The starting design is a 70-residue minibinder that lays its second and third helices across the strands of a cupin from Gammaproteobacteria, while the loop joining them runs beside a target loop.

Target sequence: MKEADWLLFQLDDLVSSVDRNGVAFKEFLRTPSLSCSVYHLPAGSKDMASAHEEDELYLVLEGRAQLRVGDSVRLVEKGTLMYVHAACSHAFFDIEEDLTVLAFFGAPVRAHLQRG

Starting binder: MTEEERIFLEFLEMILEEYKEEIKNYKDGDPDALFNKMLNKLVEYMEENDISLSERFALIFYRAFMALVQ

Predicted starting complex, target first:
């Protein structure tokens, strides 16, 4: 099974591709080493904290919210780019304006179990 | 696995079964539209149990859904 050597995406197309009437999610790229998704949370939505096996980058395309990362809280808005280490707990909350983010996951990192 | 993960997986399986015929009969529609309909139903069930969606849960559900769509 062979994939193309390269792909192009337009951010405006990714944003317009989600149904904005509720929570939306779409994984638009998946390779053995990389997963890319768009995640949409309407204003007032709740987002549950979780820790991932993958290192993660967020890019905020639209919206305004707070992000809890470990014991820290940061305002996020369009243009925020954030790295979260695997196993670090994080969640969006106090979503003031409909939030649309890109989430990039690396390959799974079993850091707490595979430190050797 | 966490208790939240266990509950999520139970609801995920329930929703996939509830929508089994829509998934099976999917042909010319928009799979993202069906998925997001099911995702918001899952969110309803989870919130009734004081569990919110997370992006990890959404990814797991998306992958399970896409494995079933023809």
């Amino acid at each position: 099974m062979k994939e193309a050597d390269w792909l192009l995406f337009q951010l405006d197309d990714l944003v317009s591709s989600v149904d904005r009437n509720g929570v939306a999610f779409k994984e638009f790229l998946r390779t053995p080493s990389l997963s890319c998704s768009v995640y949409h949370l309407p204003a007032g939505s709740k987002d549950m904290a979780s820790a991932h096996e993958e290192d993660e980058l967020y890019l905020v395309l639209e919206g305004r919210a707070q992000l809890r990362v470990g014991d820290s809280v940061r305002l996020v808005e369009k243009g925020t780019l954030m790295y979260v280490h695997a196993a670090c707990s994080h969640a969006f909350f106090d979503i003031e304006e409909d939030l649309t983010v890109l989430a990039f996951f690396g390959a799974p990192v079993r850091a707490h179990l595979q430190r050797g | 696995m966490t208790e939240e993960e266990r509950i999520f997986l139970e609801f995920l399986e329930m929703i996939l079964e509830e929508y089994k015929e829509e998934i099976k009969n999917y042909k010319d529609g928009d799979p993202d539209a069906l998925f997001n309909k099911m995702l918001n139903k899952l969110v309803e069930y989870m919130e009734e149990n004081d569990i919110s969606l997370s992006e990890r849960f959404a990814l797991i559900f998306y992958r399970a859904f896409m494995a079933l769509v023809q």

Helix 2 covers target Val23 through Lys26, the loop follows target Met48, and helix 3 rests on target Phe25, Glu27 and Phe105. All structures and outcomes here are computed, with nothing measured in a lab. Each candidate mutates the template, meaning the best binder so far.

Q: What comes of leucine 39 to alanine, aspartate 50 to serine and glutamate 55 to methionine? Leu39 touches target Val23 and Ala24, Asp50 has no steady partner, and Glu55 hydrogen-bonds to target Tyr58.

A: The modelled interface deteriorates sharply. Ala39 loses contact, and Met55 packs without the hydrogen bond. Either loss could matter.

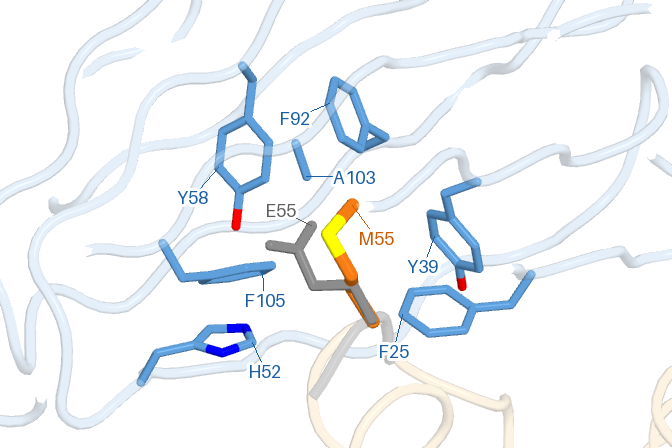
Glutamate 55 to methionine near target Tyr39, Tyr58 and Phe105, with the old side chain gray, the new orange and the target's residues blue. Dashes in these pictures mark polar contacts in a single prediction; the description keeps to bonds found in a majority of the models.

Q: How about leucine 53 to histidine, leucine 59 to asparagine and tyrosine 62 to leucine? Leu53 pairs backbones with target Met48, while the other two cover target Phe25 and Glu27.

A: This is computed to be strongly unfavorable. His53 finds new backbone partners, but Asn59 leaves target Glu27 and Phe105, and Leu62 leaves target Lys26. Thinner packing along helix 3 may be responsible.

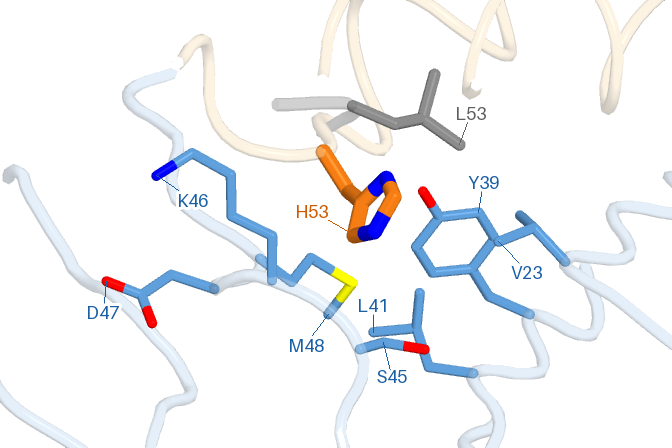
Leucine 53 to histidine near target Leu41, Lys46 and Met48.

Q: What about phenylalanine 35 to leucine, leucine 39 to valine and arginine 56 to tyrosine? The originals touch target Phe25, Val23 with Ala24, and His52, respectively.

A: The modelled interface deteriorates greatly. Tyr56 adds target Phe105, but the smaller side chains seem to loosen helix 2, whose Asn36 loses its hydrogen bond to target Phe25's backbone.

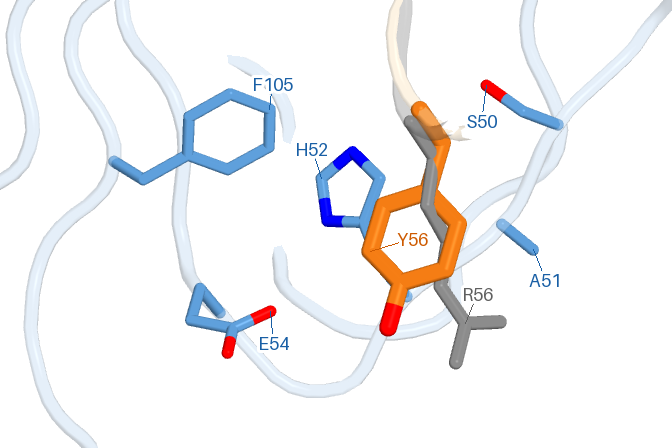
Arginine 56 to tyrosine near target His52 and Phe105.

Q: What follows from glutamate 55 to tyrosine, tyrosine 62 to methionine and arginine 63 to lysine? Glu55 sits among target aromatics, Tyr62 covers target Phe25, and Arg63 forms a salt bridge with target Glu27.

A: The candidate is computed to be highly unfavorable, with no reliable placement. Crowding by Tyr55 or losing arginine's branched, hydrogen-bonding tip could contribute.

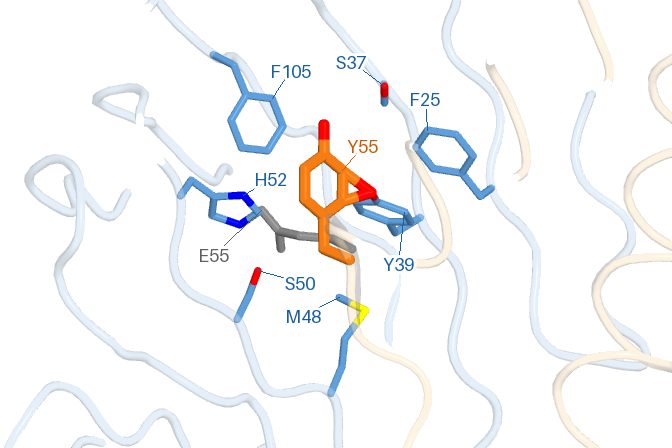
Glutamate 55 to tyrosine near target Tyr39, His52 and Phe105.

Q: And isoleucine 51 to alanine, glutamate 55 to glutamine and leucine 59 to isoleucine? Ile51 grazes target Met48, Glu55 bonds to target Tyr58, and Leu59 touches target Phe25, Glu27 and Phe105.

A: The modelled interface deteriorates. Gln55 drops that bond, Ile59 misses target Glu27, and the loop loses its backbone pairing with target Met48. These losses probably add up.

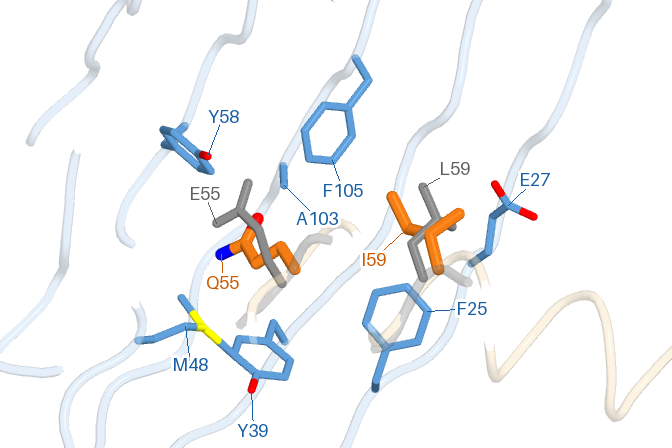
Glutamate 55 to glutamine and leucine 59 to isoleucine near target Phe25, Tyr58 and Phe105.

Q: What happens with leucine 53 to aspartate, leucine 59 to alanine and methionine 66 to glutamine? Leu53 touches target Val23, Leu59 spans target Phe25 and Phe105, and Met66 lacks steady contact.

A: A large deterioration follows in the modelled interface. Asp53 bonds to target Ser50 instead, and Ala59 reaches only target Phe25. Lost hydrophobic packing is a likely cause.

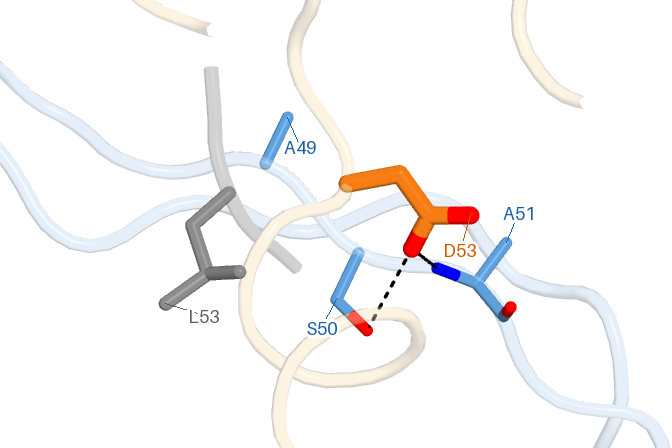
Leucine 53 to aspartate near target Ser50, with the old binder overlaid on the new pose.

Q: How do serine 54 to aspartate, alanine 58 to lysine and arginine 63 to glutamine fare? The originals meet target Met48, Phe25 and Glu27, respectively.

A: They are computed to be very unfavorable, leaving the binder's position uncertain. Glutamine cannot form a salt bridge, and a long, charged lysine may fit poorly against target Phe25.

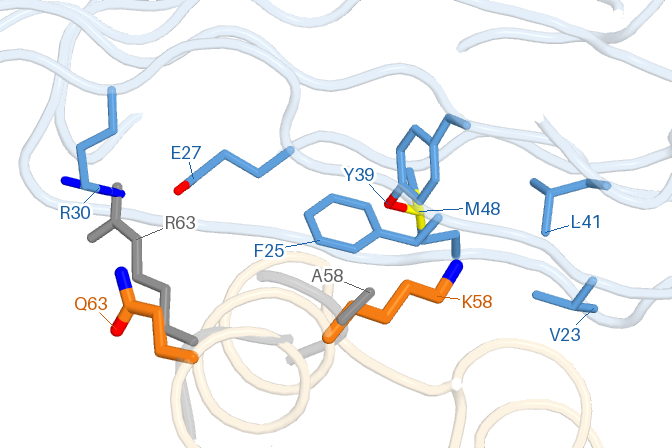
Arginine 63 to glutamine and alanine 58 to lysine near target Phe25, Glu27 and Arg30.

Q: What of leucine 53 to phenylalanine, serine 54 to asparagine and arginine 56 to lysine? The first two lie along target Met48, and Arg56 leans on target His52.

A: The modelled interface holds about level, and the template stays. Lys56 gains a salt bridge with target Glu54, perhaps offsetting the faint contacts of binder Phe53 and Asn54.

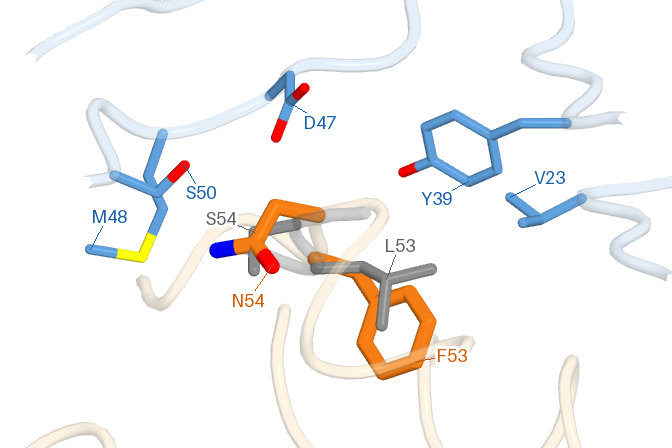
Leucine 53 to phenylalanine and serine 54 to asparagine near target Tyr39 and Met48.

Q: What results from asparagine 36 to methionine, arginine 56 to glycine and arginine 63 to asparagine? Asn36 bonds to target Phe25's backbone, and the arginines meet target His52 and Glu27.

A: The modelled interface deteriorates severely, and no dependable pose emerges. Polar anchors are presumably lost, and glycine may weaken helix 3.

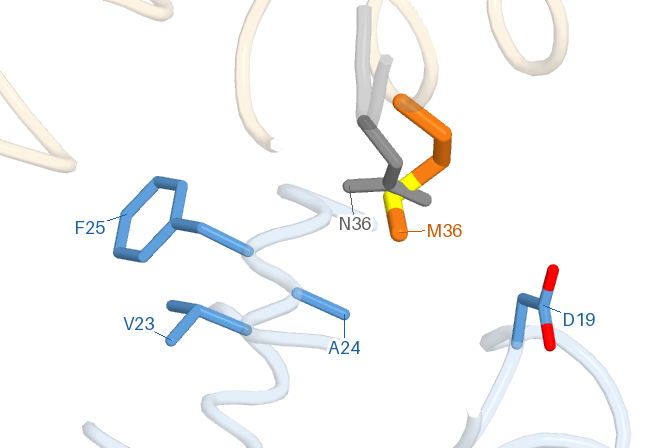
Asparagine 36 to methionine near target Asp19, Ala24 and Phe25.

Q: How about leucine 39 to isoleucine, leucine 53 to threonine and arginine 63 to aspartate? Both leucines touch target Val23, and Arg63 pairs with target Glu27.

A: This set is computed to be strongly unfavorable and cannot be placed with confidence. Asp63 would plausibly repel the glutamate that arginine attracts.

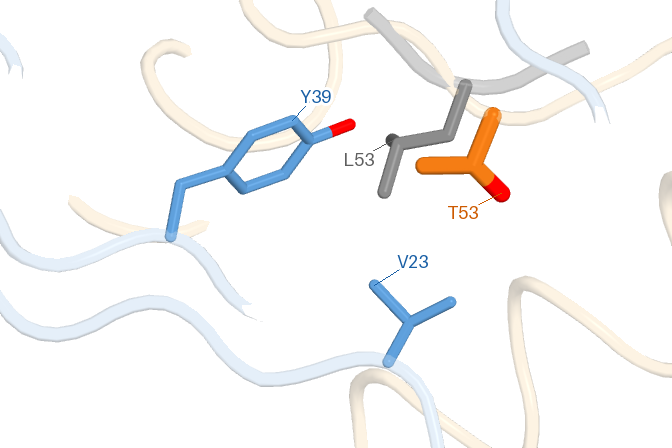
Leucine 53 to threonine near target Val23 and Tyr39.

Q: What do asparagine 40 to threonine, aspartate 50 to isoleucine and alanine 58 to phenylalanine do? Asn40 bonds to target Val23's backbone, Asp50 lacks a partner, and Ala58 rests on target Phe25.

A: They are computed to be unfavorable. Phe58 touches more of the target, but Thr40 loses the hydrogen bond and the loop's pairing slips from target Met48 to Ala49, possibly to accommodate the ring.

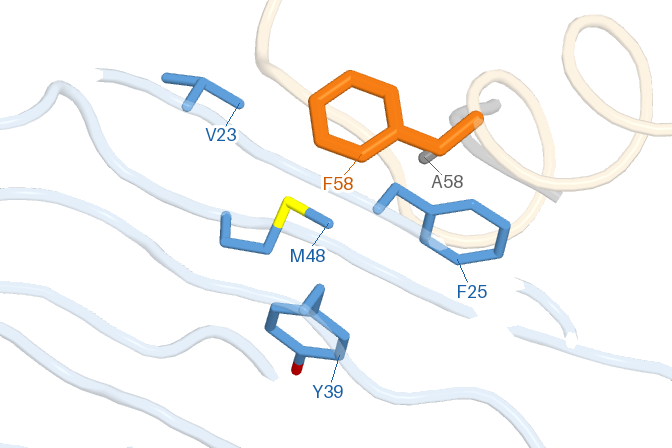
Alanine 58 to phenylalanine near target Val23, Phe25 and Met48.

Q: And leucine 39 to tyrosine, asparagine 40 to tryptophan and alanine 58 to methionine? Together the originals cover target Gly22 through Phe25.

A: The modelled interface deteriorates steeply, with no trustworthy pose. The larger side chains may overfill this patch.

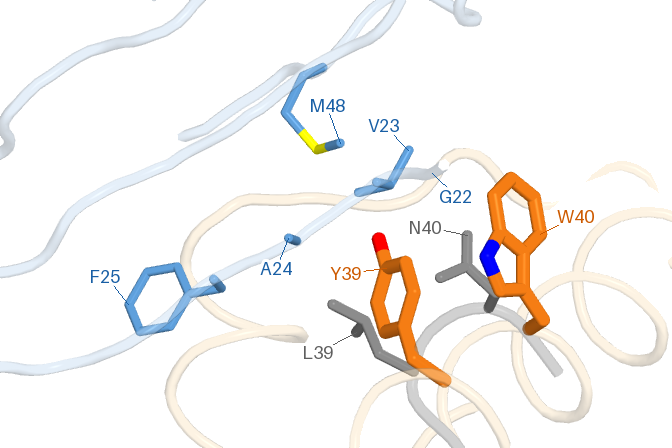
Asparagine 40 to tryptophan and leucine 39 to tyrosine near target Gly22 through Phe25.

Q: What comes of serine 52 to alanine, leucine 53 to isoleucine and glutamate 55 to valine? Ser52 lines target Lys46 through Met48, Leu53 touches target Val23, and Glu55 meets the aromatics near target Glu56.

A: The modelled interface improves, making this the template. Ala52 and Ile53 preserve their contacts, while Val55 packs against target Tyr39, Tyr58 and Phe105 and adds a backbone hydrogen bond to that Tyr39. Relieving charge repulsion may help, but candidates with methionine, tyrosine or glutamine here did worse, so valine's compactness or the accompanying mutations probably matter.

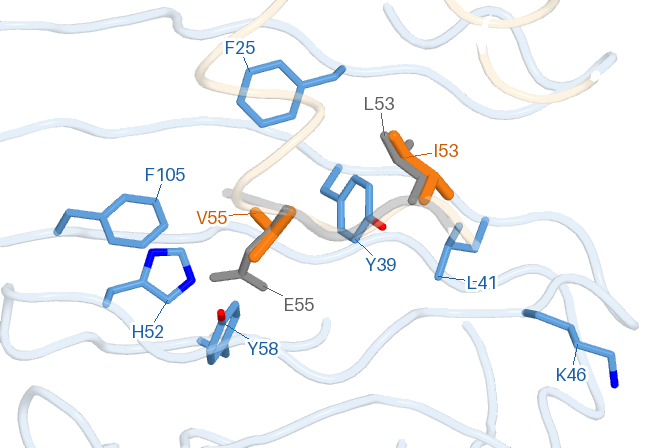
Glutamate 55 to valine and leucine 53 to isoleucine near target Tyr39, Tyr58 and Phe105.

Q: What about glutamate 47 to aspartate, isoleucine 51 to alanine and serine 54 to asparagine? Glu47 has no steady partner, while Ile51 brushes target Met48 and Ser54 rests against it.

A: The computed effect is about neutral, so none is kept. Asn54 bonds to target Met48's backbone, but Val55 loses its new hydrogen bond and Ile53 leaves target Val23, perhaps an even trade.

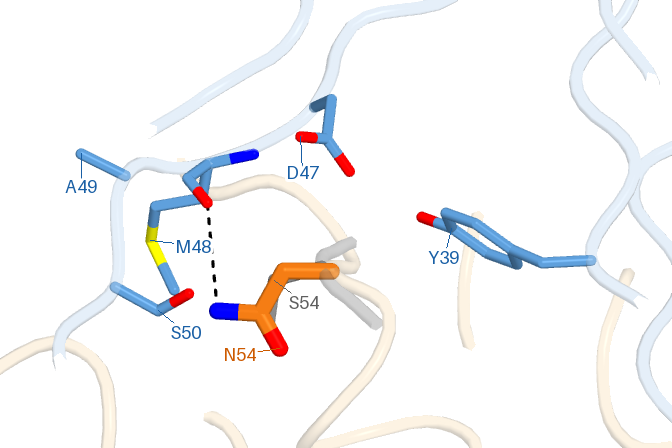
Serine 54 to asparagine near target Met48 and Ser50.

Q: How do phenylalanine 11 to leucine, lysine 27 to proline and serine 54 to asparagine fare? Phe11, in helix 1, and Lys27, in the following loop, lack steady target contacts; Ser54 touches target Met48.

A: The candidate is computed to be favorable and becomes the template. Asn54 again bonds to target Met48's backbone, Ile51 settles against that methionine, and Asn36 switches its hydrogen bond from target Phe25 to Asp19. Since the previous candidate also has Asn54, keeping Ile51 or an indirect effect of Leu11 or Pro27 may matter; the contacts cannot settle which.

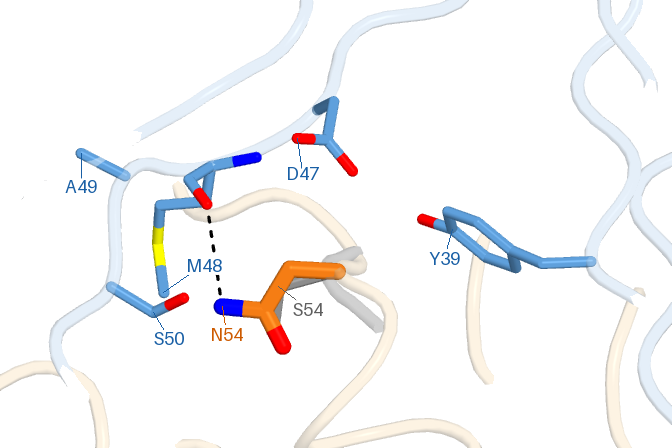
Serine 54 to asparagine beside target Asp47, Met48 and Ala49.

Q: What follows from glutamate 3 to lysine, glutamate 44 to lysine and glutamate 47 to aspartate? These residues in helices 1 and 2 have no lasting target contacts.

A: The modelled interface is essentially unchanged, probably because the replacements make none either. The template stays.

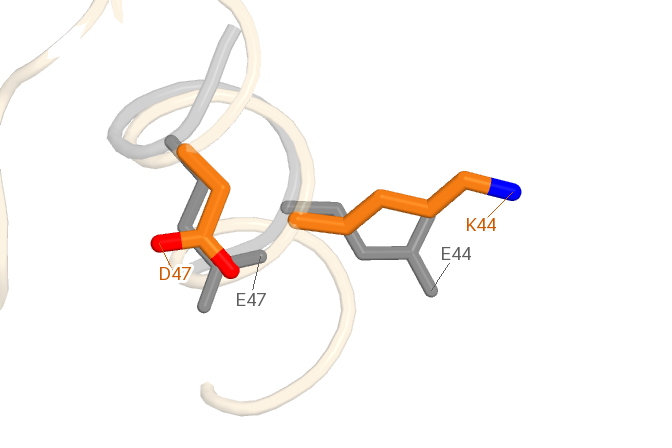
Glutamate 47 to aspartate and glutamate 44 to lysine, with no target residue near enough to draw.

The best design carries Leu11, Pro27, Ala52, Ile53, Asn54 and Val55, and its confidently predicted interface improves on the start: MTEEERIFLELLEMILEEYKEEIKNYPDGDPDALFNKMLNKLVEYMEENDIAINVRFALIFYRAFMALVQ

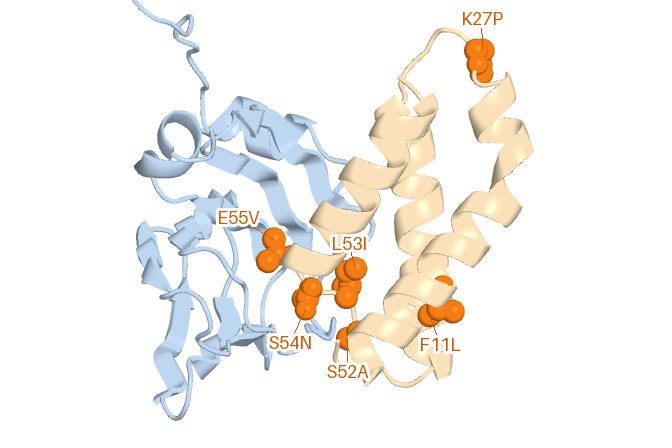
The final complex, with the target pale blue, the binder pale orange and side chains that differ from the start as orange spheres.

For this target, the predictions favor close hydrophobic packing: binder Phe35, Ala58, Leu59 and Tyr62 around target Phe25, binder Leu39 on target Val23, and a compact, uncharged Val55 against target Tyr39, Tyr58 and Phe105. They also favor polar anchors: binder Asn36 and Asn40 for hydrogen bonds, a loop whose Ile53 and Asn54 bond to target Met48's backbone, and Arg63 opposite target Glu27.

Because the mutations come in groups, each position's role remains an inference. Still, the predictions argue against trimming binder positions 35, 59 or 62, swapping Leu39, or enlarging Ala58. The clearest warning concerns binder Arg63, as every candidate that replaces it loses a reliable pose.